# Fitting a helical minibinder to a CopG family regulator

The target is a CopG family transcriptional regulator from Ignisphaera aggregans, possibly just one domain of it: MSKTRRCIGLDMDLAEELKNISKSRGMSIVGYMRKLLEEVIELEKFGYYVPEVLYEKRIELILSKLGFVYIPTELVEITVKPEEAEVIGEKIGKALAELGIDVVEFIERFALRNDLAIVQRSSLVLVPTSSVKKVLTHLLIGMAKTADIDVSSTGDVVIFRLKSKHTQII

The starting binder has 77 residues: HKFSEEEKIRILIRALELKMEIRKRKRRYRRGGGRYYYSKNEEFIESILDALIAGMERGDDLDDEALAALLRALKAQ

Co-folded model of the target and the binder:
């Protein structure tokens, strides 16, 4: 039995790109869109905002090319000193910037997602509660050197004060 | 009675860890369609953290009076 259907208008540029993508996958545009939307709806029902999920996956793929791997923390033996972690972080920050990634936004998302930090007074406050988190904090300090971020600390607590992205210097 | 530098950091970290836990609870409530209600004590902790972080941004020492109030609020939680 055929289902009732509704027509939705798309911008011509988007429709042409979707047509080409569908063709490259050996599918009709209708078939591709049905498959995609079924997955979108399922994820949204689980409480995920799919545009954000797709962005996160794109960043994950870039990080994989930059040498990031997933390792259980139990397998990690930290021999990297804080200053070495900062050097590595600076290199990664430069690479992200060259790839057109907003390093400030990356640092914020990474820190919050991994429970390294909280937001207070529009500042990112890093609270390293483990040896792995301490090393990651220094990695982020190194990345911050490649961005408009003021870094201050008291003991192990580190504050990133994020400068306004909308402030323009002529 | 002044706090040692180690005690100051420990109080601050305890408050920040509580805020992390509150943030996780807020995310869980929003997924379930509910709303998280902040207590007056939690709002008080938030205001003290604002003052302490503002001082740290300026390079000021952690204020003993603020830390004592923070510690009291943490014990009431």

Two binder helices lie across the target's strands and neighboring loops. Helix 1 covers a hydrophobic stretch formed by the target's I118, V125, V127 and V157, while helix 2 meets Q120, R121 and I159. All structures and binding effects here are computed predictions rather than measurements. Each candidate is compared with the parent, the best design up to that point.

## Helix 2 and the polar edge

The first swap is E to N at position 57. The binder's E57 forms a salt bridge with the target's R121, hydrogen-bonds to S123 and rests against R161. Predicted binding is reduced. The candidate has no reliable docked structure, but asparagine is shorter and neutral, so it probably serves these arginines less well.

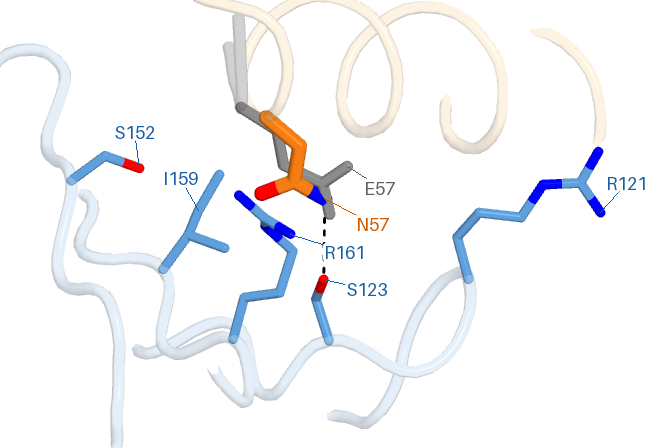
E to N at position 57 near the target's R121, S123 and R161, with the old side chain gray, the new one orange and target residues blue. Throughout, dashed lines are the polar contacts of just the one model drawn; the description keeps to bonds found in a majority of the models.

Next come L to G at position 49 and D to S at position 50. L49 only grazes the target's Q120, whereas D50 hydrogen-bonds to it and lies against R121. Predicted affinity falls sharply, and the binder's placement becomes uncertain. Glycine may loosen the helix, and serine removes a negative charge beside an arginine; either could be responsible.

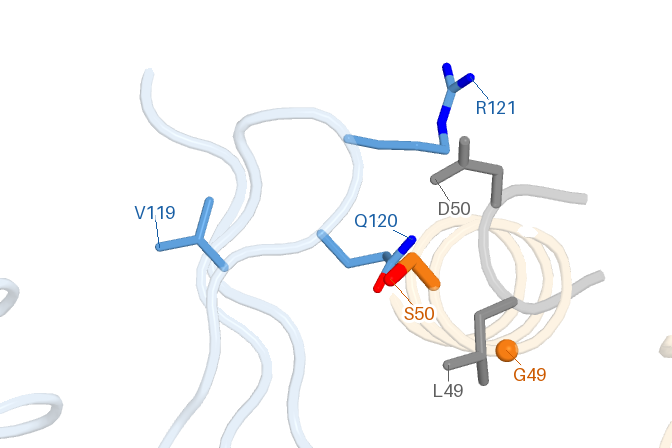
L to G at position 49 and D to S at position 50, overlaid on the parent's pose beside the target's V119, Q120 and R121.

## Around I118 and V119

Another pair is S to T at position 4 and K to Q at position 19. S4 has no lasting contact with the target. K19 lies against the target's I118 and Q120, hydrogen-bonding to Q120 and the V119 backbone. This candidate ranks higher and becomes the parent. Q19 keeps only the I118 contact, while the binder's R23 takes over the backbone bond and also reaches I118. T4 remains off the interface, so position 19 is the likelier cause, though neither swap is tested alone.

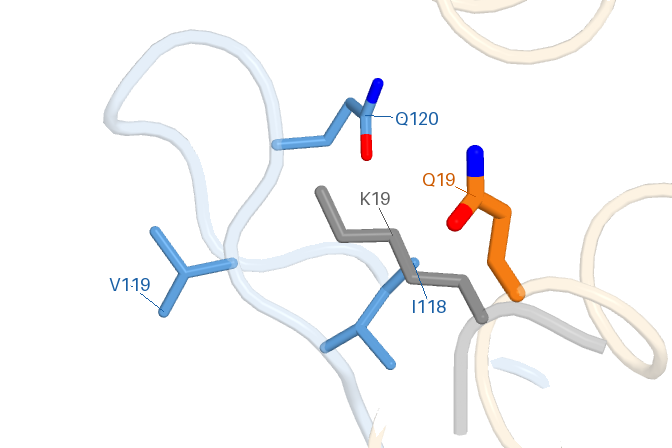
K to Q at position 19, with the target's I118, V119 and Q120.

Further along helix 1, M to K at position 20 accompanies R to H at position 23. M20 sits on the target's D115, I118 and V127, and R23 holds its new contacts with I118 and V119. Predicted binding is greatly reduced, with no dependable pose. Lysine may bring charge onto a hydrophobic patch, and histidine may miss the backbone bond, but their effects cannot be separated.

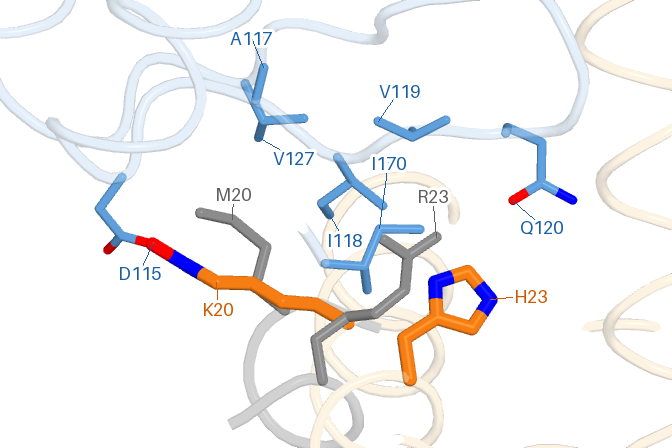
M to K at position 20 and R to H at position 23, near the target's D115, I118, V119 and V127.

## Across the strands and their borders

M to W at position 56 replaces a flexible side chain that touches the target's T154, V157 and I159. The candidate ranks lower. Tryptophan keeps those contacts, adds S153 and hydrogen-bonds to S152, but the binder's L62 loses T154. The bulky ring may crowd this corner, offsetting what it gains.

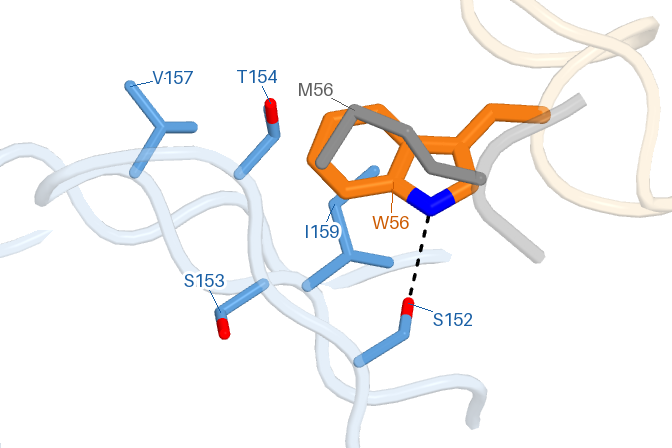
M to W at position 56, with the target's S152, S153, T154, V157 and I159.

The next candidate combines E to K at position 17 with E to Q at position 46. E17 leans on the target's T129, and E46 just brushes Q120. Predicted affinity drops steeply, and no trustworthy pose emerges. Both swaps make an already arginine-rich binder more positive, which may matter more than these modest contacts suggest.

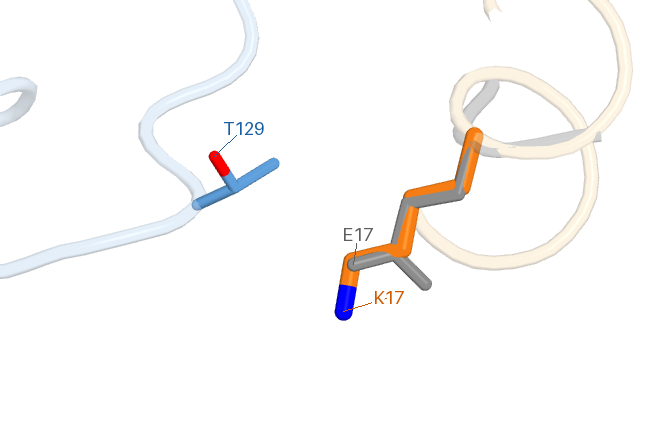
E to K at position 17, beside the target's T129.

A to Y at position 54 enlarges a residue that rests against the target's R121. Predicted binding is essentially unchanged, so the parent stays. The tyrosine hardly meets R121, which now forms a salt bridge with the binder's D50. There seems to be room for a ring here, but little for it to grip.

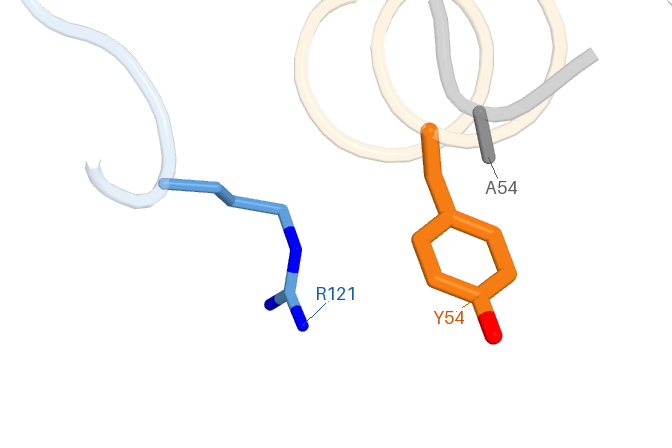
A to Y at position 54, beside the target's R121.

L to A at position 16 trims a side chain seated on the target's V125, V127 and V157. The candidate ranks far lower. Its docking is too uncertain to read contacts from, but in this parent the leucine probably fills space that alanine leaves empty.

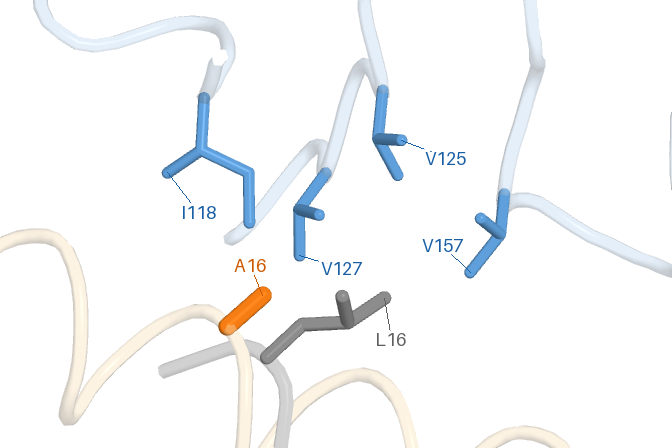
L to A at position 16, with the target's I118, V125, V127 and V157.

M to L at position 20 revisits the residue lying on the target's D115, I118 and V127. This swap is predicted to impair binding. Leucine touches the same residues, but the binder's R23 leaves I118 and the V119 backbone for L112 and D115. Methionine's unbranched shape may fit better alongside that backbone bond.

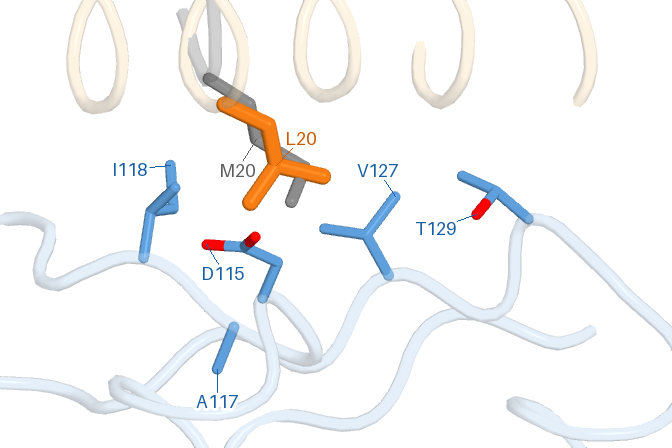
M to L at position 20, with the target's D115, A117, I118 and V127.

I to L at position 13 comes with L to M at position 62. I13 contacts the target's V157, and L62, in a binder loop, contacts T154. Predicted affinity falls. L13 still reaches V157, but M62 only skims T154, and the binder's I53 loses Q120 and R121. Either swap might have nudged the helices out of place.

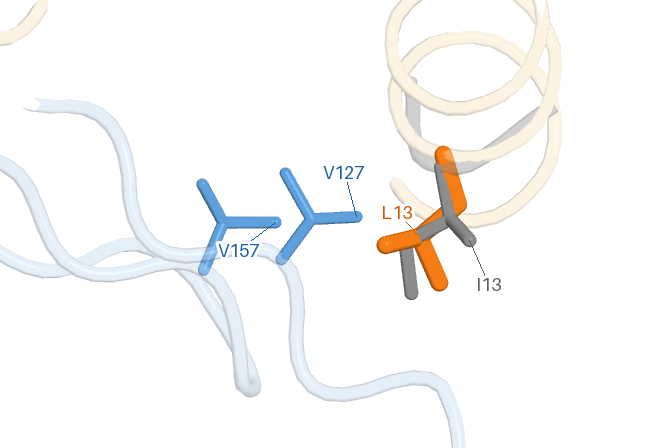
I to L at position 13, with the target's V127 and V157.

## The polar residues of helix 1

R to Q at position 23 changes the residue that lies on the target's I118 and bonds to the V119 backbone. Predicted binding is improved, and this is the new parent. Glutamine preserves both interactions, and the binder's M20 gains A117, although I53 and A54 lose R121. A backbone hydrogen bond needs no charge, so a shorter, neutral side chain may supply it at less cost.

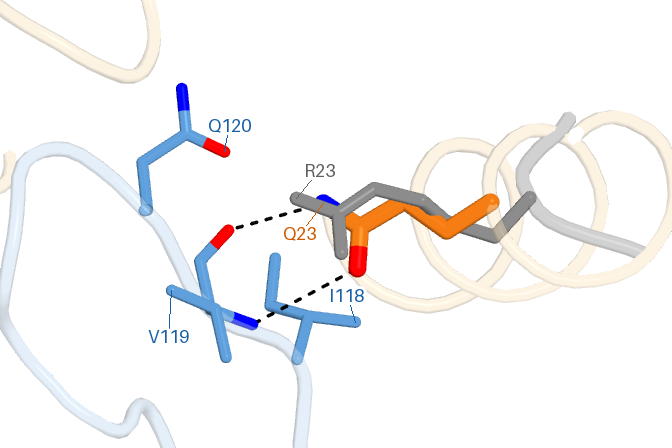
R to Q at position 23, with the target's I118, V119 and Q120.

E to H at position 17 alters the contact with the target's T129, this time alone. The candidate ranks lower. Histidine makes only glancing contact with T129. Glutamate's shape or charge may suit this spot, which would also fit the earlier lysine result.

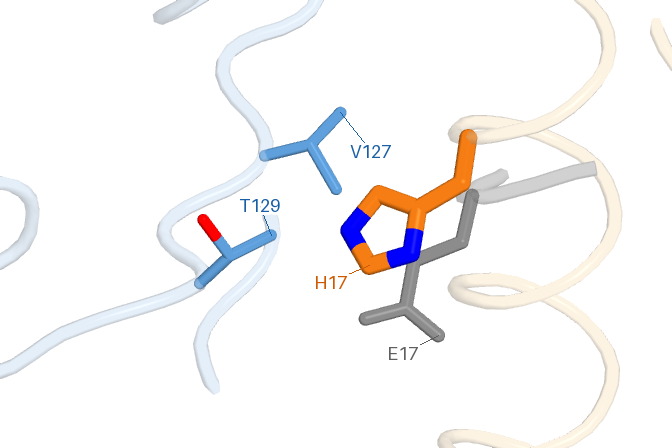
E to H at position 17, near the target's V127 and T129.

## The hydrophobic face and its rim

I to V at position 53 shortens a side chain touching the target's Q120, V125 and I159. Predicted affinity rises, and the swap is kept. Valine gives up I159 but meets R121, as does the binder's A54, and E57 regains its salt bridge to that arginine. The smaller residue may let helix 2 settle toward R121.

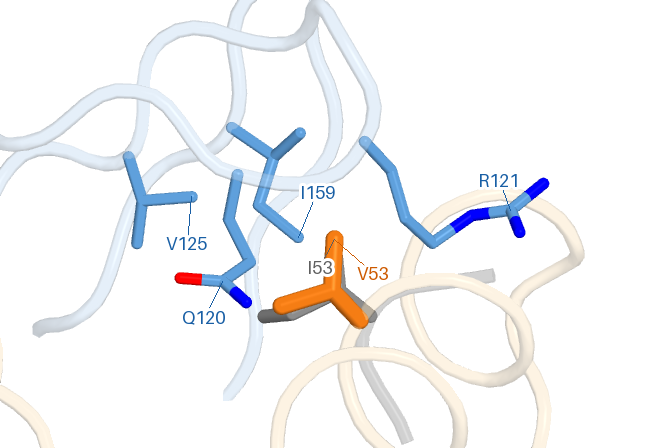
I to V at position 53, with the target's Q120, R121, V125 and I159.

L to A at position 62 cuts back the loop residue resting on the target's T154. Predicted binding is strongly reduced. Alanine makes no persistent target contact, and the binder's E57 loses its bridge to R121. The leucine may help brace helix 2 as well as touch the target.

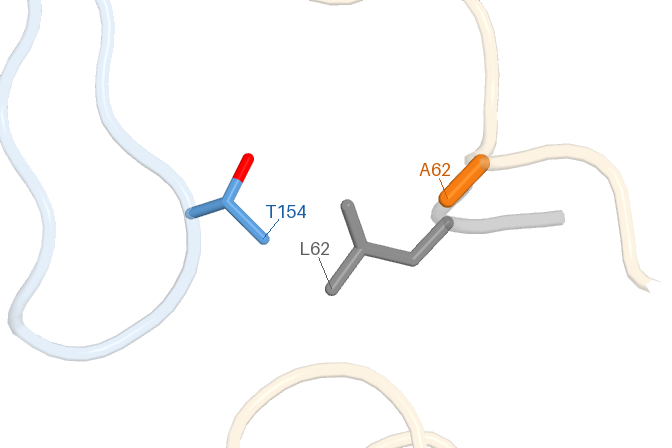
L to A at position 62, beside the target's T154.

L to A at position 16 returns, now with M to V at position 56. In this parent, L16 covers the target's I118, V125, V127 and V157, while M56 touches T154 and I159. The pair is predicted to improve binding and is carried forward. A16 touches only V127, V56 adds S153, and the binder's Q19 and Q23 both gain hydrogen bonds to Q120. Smaller residues may let the helices reseat together. Since alanine alone fared so poorly, its effect apparently depends on V56, the intervening swaps at 23 and 53, or both.

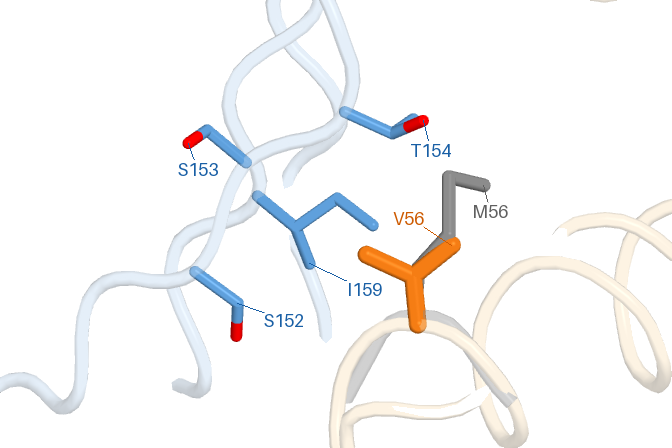
M to V at position 56, with the target's S152, S153, T154 and I159.

R to M at position 27 replaces an arginine lying against the target's I170. Predicted affinity falls. Methionine finds no stable contact, the binder's R31 loses Y49, and the E46 backbone loses its bond to Q120. Arginine's reach and polar tip may suit this rim better than a purely hydrophobic side chain.

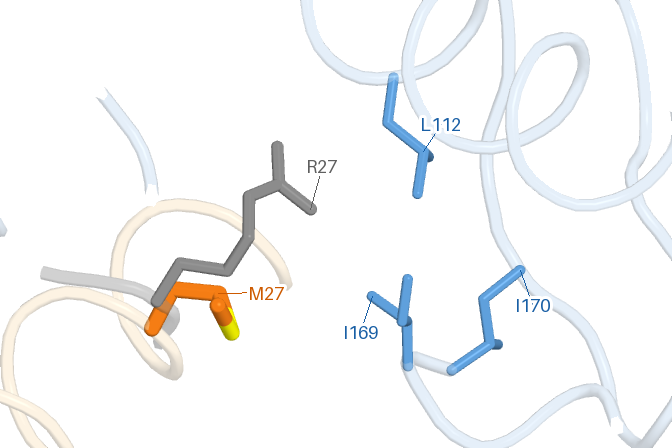
R to M at position 27, near the target's L112, I169 and I170.

## The whole interface

The best design carries T4, A16, Q19, Q23, V53 and V56. It ranks far higher than the start, with a confidently predicted interface: HKFTEEEKIRILIRAAELQMEIQKRKRRYRRGGGRYYYSKNEEFIESILDALVAGVERGDDLDDEALAALLRALKAQ

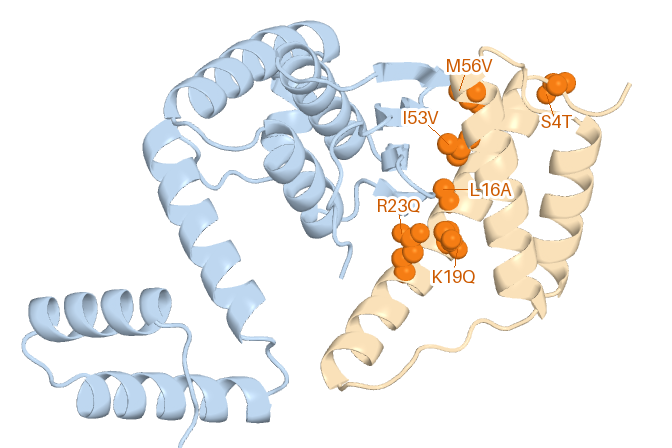
The final complex, with the target pale blue, the binder pale orange and side chains that differ from the start as orange spheres.

The predictions favor a hydrophobic face that fits without crowding. The binder's I9, L12, I13 and A16 cover the target's T154, V157 and V127, methionine at 20 lies on I118, and valines at 53 and 56 meet V125, T154 and I159. Alanine at 16 is favored only in company with the other swaps.

Around that face, the predictions favor glutamines at binder positions 19 and 23 for the target's Q120 and the V119 backbone, and acidic residues at 50 and 57 near R121 and R161. At the rim, the binder keeps E17 against T129, K24 paired with D115, R27 on I170 and R31 paired with E52.

They disfavor tryptophan at 56, leucine at 20, histidine at 17, asparagine at 57 and methionine at 27. Leucine at 62 is also favored over alanine, even though it no longer makes a steady target contact in the final model.